Client: The target is a C-type lectin domain from mouse macrophage mannose receptor 1, and the binder is a nanobody.

Target sequence: YGKSSYSLMKLKLPWHEAETYCKDHTSLLASILDPYSNAFAWMKMHPFNVPIWIALNSNLTNNEYTWTDRWRVRYTNWGADEPKLKSACVYMDVDGYWRTSYCNESFYFLCK

Starting nanobody: QVQLVESGGGLVQAGGSLRLACIASGRTSDINAMAWFRQAPGKEREFVAAIMWNSGRAYYGESVKGRFTISRDNAKNTVYLQMNRLKPEDTAVYFCAALLRGGFFDGLPESMNFWGQGTQVTVSS

What is the site like?

Consultant: Along one side, a target strand carrying Ser7, Leu8 and Met9 runs into a loop of Lys10, Leu11, Lys12 and Leu13. Along the other, a helix presents Thr20, Tyr21, Asp24 and His25, with Ser27 just beyond. Numbering is sequential along each chain and follows no antibody scheme. All structures and outcomes here are computed, not measured in an assay. Each round is compared with the baseline, meaning the best design so far.

Client: Rank Arg57→Tyr against the starting nanobody. Which binds more strongly?

Consultant: The starting design is predicted to. Its Arg57, in CDR2, rests against target Thr20 and forms a salt bridge with Asp24. With tyrosine, the nanobody has no reliable placement on the target. A neutral ring cannot replace the positive charge facing that carboxylate, which probably explains the loss.

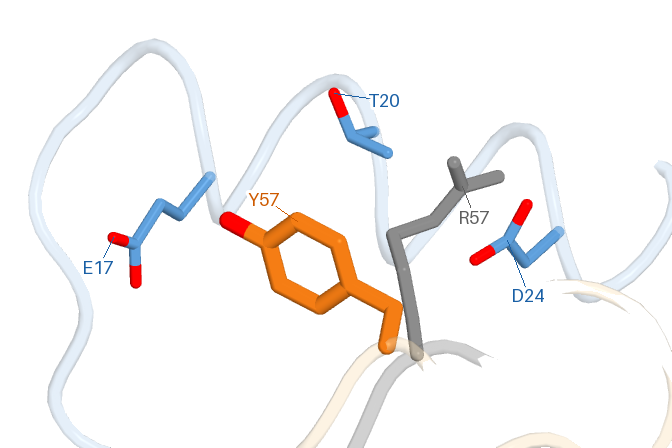
Arg57→Tyr, with the old side chain in gray, the new one in orange, and target Glu17, Thr20 and Asp24 in blue. Dashes in these pictures mark polar contacts in a single prediction; the discussion ignores those that don't recur across predictions.

Client: True or false: the Asn32→Tyr variant and the baseline bind about equally?

Consultant: False; predicted binding is worse. Asn32, in CDR1, only grazes target Asp24, and with tyrosine the docking becomes uncertain. There is little contact to lose, so the difficulty may lie in accommodating the long, hydroxyl-tipped ring.

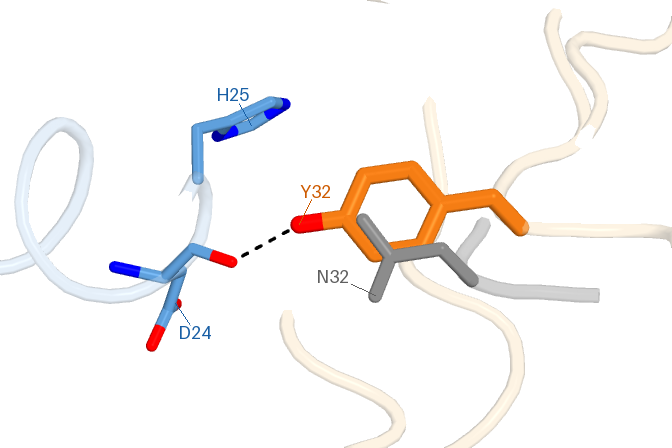
Asn32→Tyr beside target Asp24 and His25.

Client: Is Tyr59→Ile a good or bad idea for binding?

Consultant: Bad; computed binding drops. Tyr59, in CDR2, lies against target Leu13 and Tyr21 and hydrogen-bonds to Asp24, linking the loop to the helix. The isoleucine variant gives no dependable complex. Its shorter, branched side chain is hydrophobic but probably cannot span the same surface.

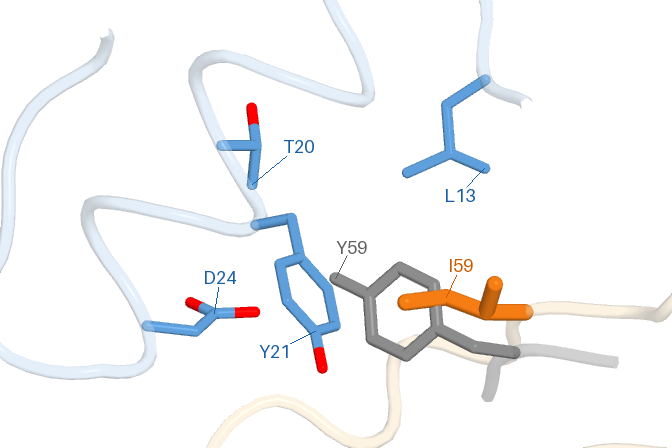
Tyr59→Ile among target Leu13, Thr20, Tyr21 and Asp24.

Client: Where does Ser55→Gly/Asp106→Pro land relative to the baseline?

Consultant: Below it in predicted binding, with no trustworthy arrangement of the two chains. Ser55, in CDR2, only brushes target Asp24. Asp106, in CDR3, contacts target Met9 and pairs its backbone with that of Lys10. Proline lacks an amide hydrogen and restricts the backbone, so it could disrupt that pairing, while glycine could loosen CDR2. Their effects cannot be separated here.

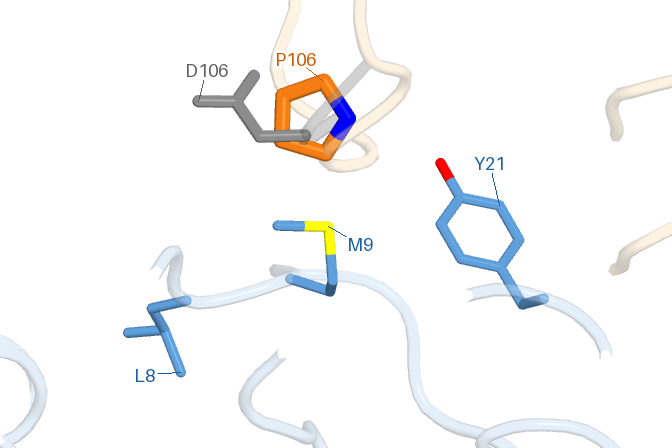
Asp106→Pro near target Leu8, Met9 and Tyr21.

Client: Which binds more strongly, Tyr59→Thr or the baseline?

Consultant: The baseline, by prediction, and the variant's position on the target is unresolved. Threonine has a hydroxyl, but presumably lacks the reach of tyrosine toward target Leu13, Tyr21 and Asp24. Neither it nor isoleucine stands in for the ring.

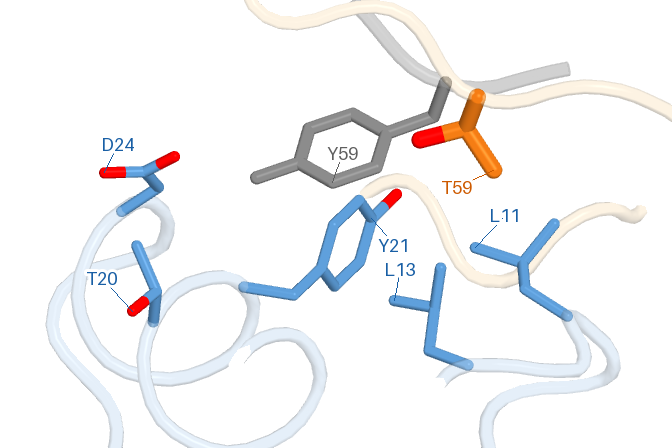
Tyr59→Thr with target Leu11, Leu13, Thr20, Tyr21 and Asp24.

Client: Suppose I claim that Phe105→Leu leaves binding about the same. True or false?

Consultant: False; it is expected to bind worse. Phe105, in CDR3, leans on target His25 and makes a backbone hydrogen bond with Tyr21. Leucine could in principle preserve a backbone bond, yet no convincing complex emerges. The flat ring may help hold this loop against the helix.

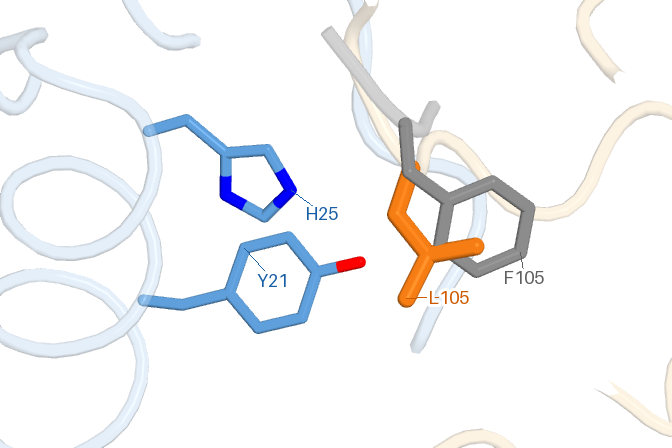
Phe105→Leu beside target Tyr21 and His25.

Client: And Phe104→Ser, good idea or bad?

Consultant: Bad; modelled affinity falls. Phe104, also in CDR3, covers a target patch made of Ser7, Met9, His25, Ser27 and Cys111. With serine, the binding mode is unclear. Such a small, polar side chain would probably leave the nonpolar parts of that patch uncovered.

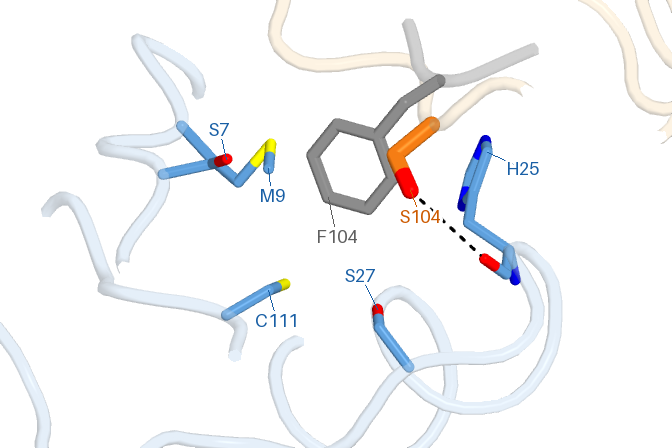
Phe104→Ser facing target Ser7, Met9, His25, Ser27 and Cys111.

Client: Where does Leu99→Ser land?

Consultant: Below the baseline in the predictions. Leu99, in CDR3, scarcely reaches target His25, yet the serine variant cannot be placed with confidence. The contacts do not explain this, though leucine may support the loop's shape.

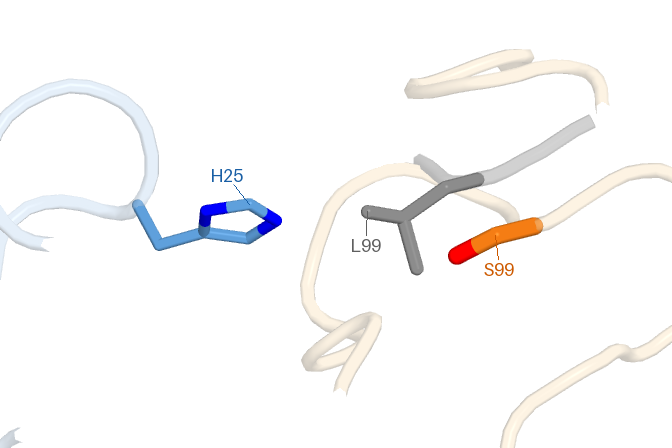
Leu99→Ser near target His25.

Client: Rank Asp106→Thr/Leu108→Glu against the baseline.

Consultant: The variant is predicted to be stronger, so both CDR3 substitutions carry forward. Thr106 keeps the contact with target Met9 and the backbone hydrogen bond with Lys10. Glu108 lies along Lys10 as leucine does, and adds a salt bridge to it. Elsewhere, binder Phe104 loses touch with target Ser7, and binder Phe105 stops packing against His25. The new charge pair is a plausible source of the gain, but neither substitution is tested alone.

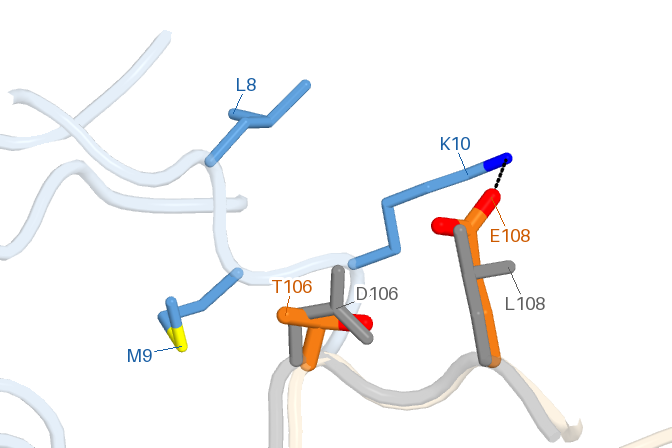
Asp106→Thr/Leu108→Glu alongside target Leu8, Met9 and Lys10.

Client: True or false: Gly107→Asn binds about as well as this new baseline?

Consultant: False; it is predicted to bind far worse. Gly107 sits between those two CDR3 positions, just skimming target Lys10 and Leu11, and asparagine leaves no reliable docking. The loop may need a backbone conformation that favors glycine, or there may be no room for a side chain.

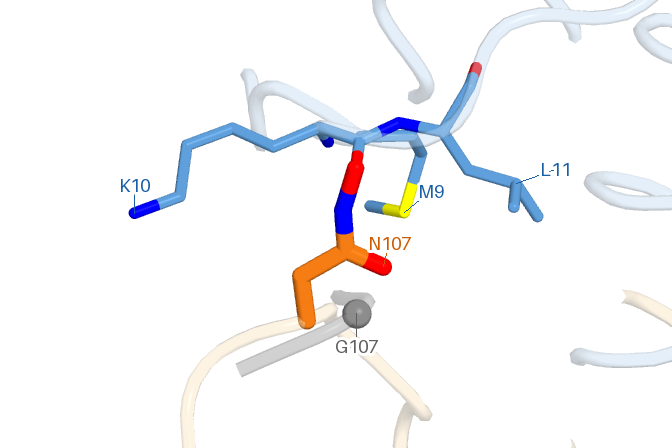
Gly107→Asn next to target Met9, Lys10 and Leu11.

Client: Is Met52→Phe a good idea or a bad one?

Consultant: Neither, really. Predicted binding holds steady, so Met52 stays. This CDR2 methionine touches target Asp24 and His25. Phenylalanine keeps both and reaches Tyr21, while binder Ser55 gains a hydrogen bond to Asp24. Extra contacts need not make a better design.

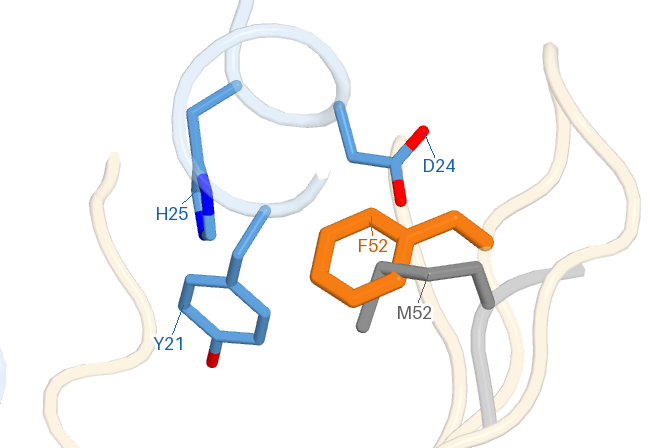
Met52→Phe against target Tyr21, Asp24 and His25.

Client: Where does Phe104→Met fall relative to the baseline?

Consultant: Above it in computed binding, and it is kept. Methionine retains the ring's contacts with target Met9, His25 and Cys111, giving up Ser27. Taken with the serine result, this suggests that the patch needs a sizeable hydrophobic group, and that a flexible chain fits it better than a rigid ring.

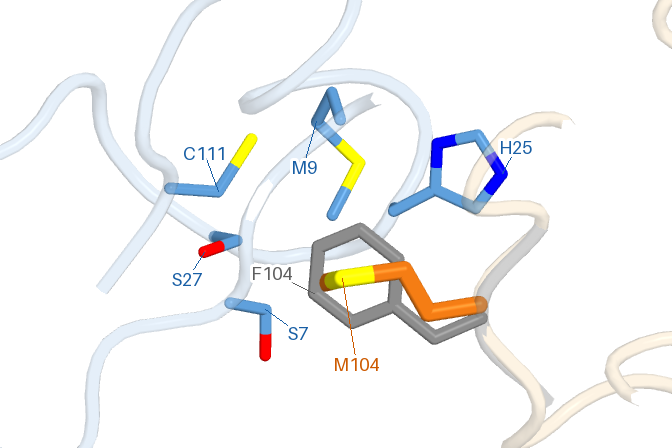
Phe104→Met facing target Ser7, Met9, His25, Ser27 and Cys111.

Client: Between Tyr59→Leu and the baseline, which is stronger?

Consultant: The baseline is expected to be. Leucine still touches target Tyr21, but loses Leu13 and the hydrogen bond to Asp24. Other binder residues shift too: Met52 leaves target Asp24 and His25, Arg57 trades its Thr20 contact for a salt bridge with target Glu17, and Phe105 meets target Leu11. As with isoleucine and threonine, a shorter side chain seems unable to bridge loop and helix.

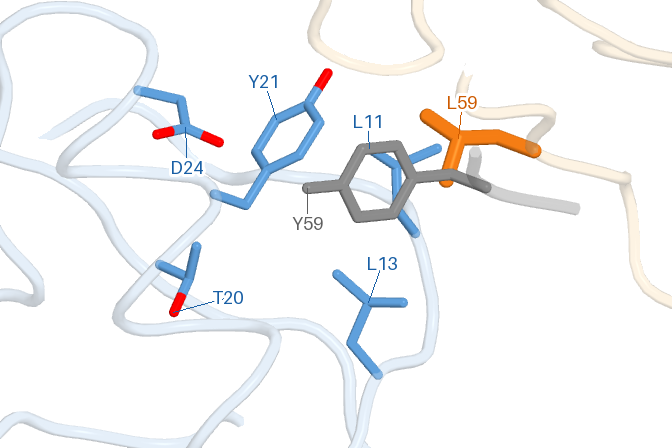
Tyr59→Leu among target Leu11, Leu13, Thr20, Tyr21 and Asp24.

Client: My claim is that Asn32→Phe and the baseline bind about equally. True or false?

Consultant: False; the variant is predicted to bind better and becomes the baseline. Asparagine only grazes target Asp24 and His25, whereas phenylalanine settles against His25. The gain comes even though binder Met52 loses its contacts with both residues and Tyr59 loses its hydrogen bond to Asp24. Contact between the rings may be what helps. Tyrosine's poorer result here could reflect its hydroxyl, but that round uses the starting design, so the comparison is imperfect.

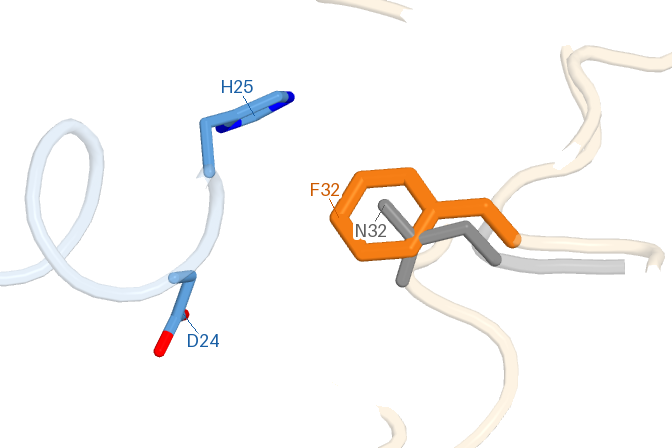
Asn32→Phe beside target Asp24 and His25.

Client: What about Phe32→Thr, good or bad for binding?

Consultant: Bad; modelled binding drops, so Phe32 stays. Threonine loses the contact with target His25 and finds no lasting replacement. Binder Met52 picks up His25 and Met104 shows contact with target Cys111, but these do not compensate. This supports the inference that the phenyl ring itself is useful.

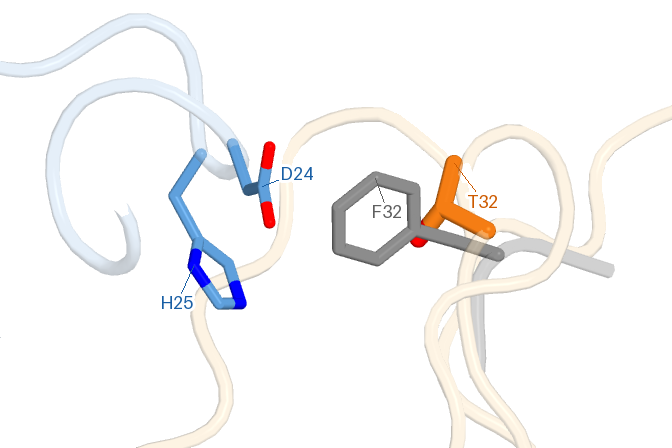
Phe32→Thr near target Asp24 and His25.

Client: Where does Ala33→Leu land relative to the baseline?

Consultant: Above it in predicted affinity, and it carries forward. Ala33, in CDR1, makes no consistent contact with the target. Leucine just reaches target Tyr21, and binder Met52 regains its contact with Asp24. So light a touch hardly explains the gain, though the larger side chain may fill space and brace its neighbors.

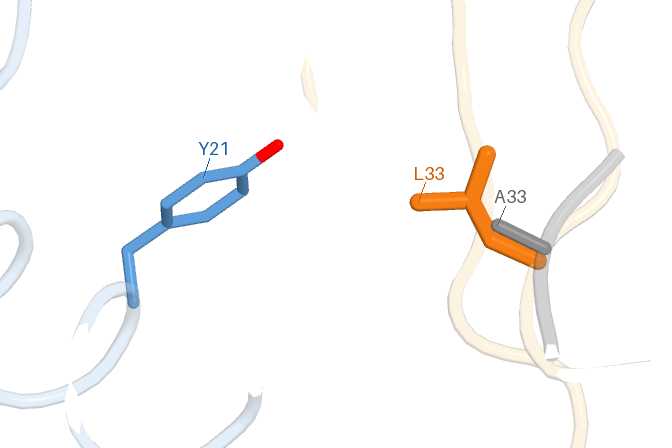
Ala33→Leu near target Tyr21.

Client: Which design is best overall?

Consultant: The one carrying Asn32→Phe/Ala33→Leu/Phe104→Met/Asp106→Thr/Leu108→Glu. It is predicted to bind far better than the start, and its interface is modelled with confidence.

Final sequence: QVQLVESGGGLVQAGGSLRLACIASGRTSDIFLMAWFRQAPGKEREFVAAIMWNSGRAYYGESVKGRFTISRDNAKNTVYLQMNRLKPEDTAVYFCAALLRGGMFTGEPESMNFWGQGTQVTVSS

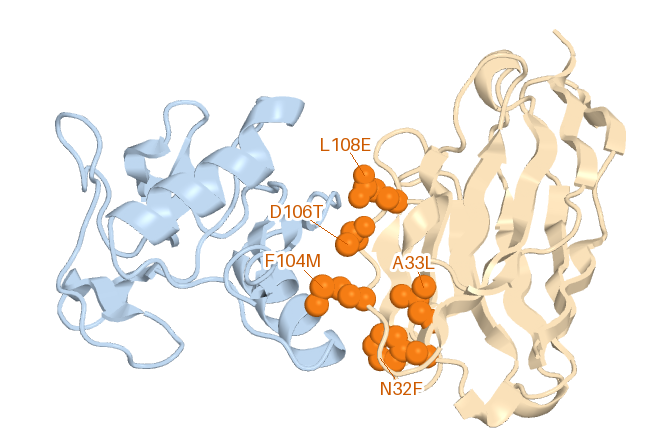
The whole final complex, with the target in pale blue, the binder in pale orange, and side chains that differ from the start as orange spheres.

Client: So what does this target want from a binder?

Consultant: Around the target's helix, the predictions favor hydrophobic cover and a complementary charge. Binder Phe32 and Met52 lie against Asp24 and His25, and Arg57 forms a salt bridge with Asp24. Position 52 accepts phenylalanine about equally, and position 33 does better with leucine than alanine. Binder Tyr59 spans target Leu13 and Tyr21. Its ring probably matters more than its hydrogen bond, which the final design lacks.

In CDR3, they favor a flexible hydrophobic residue at 104, against target Met9 and His25, and phenylalanine at 105, which makes backbone hydrogen bonds with Tyr21 and His25. Thr106 and Glu108 are favored as a pair, engaging the backbone and the charge of target Lys10. The binder's framework also meets that loop, with Phe47 on target Leu11, and Glu62 and Lys65 at Lys12, though no round tests these positions.

The predictions argue against shortening Tyr59, putting serine at 99 or 104, leucine at 105, tyrosine at 57, or tyrosine or threonine at 32, and against combining Gly55 with Pro106. Above all, they favor keeping Gly107, which hardly touches the target but whose replacement by asparagine brings a large loss in predicted binding.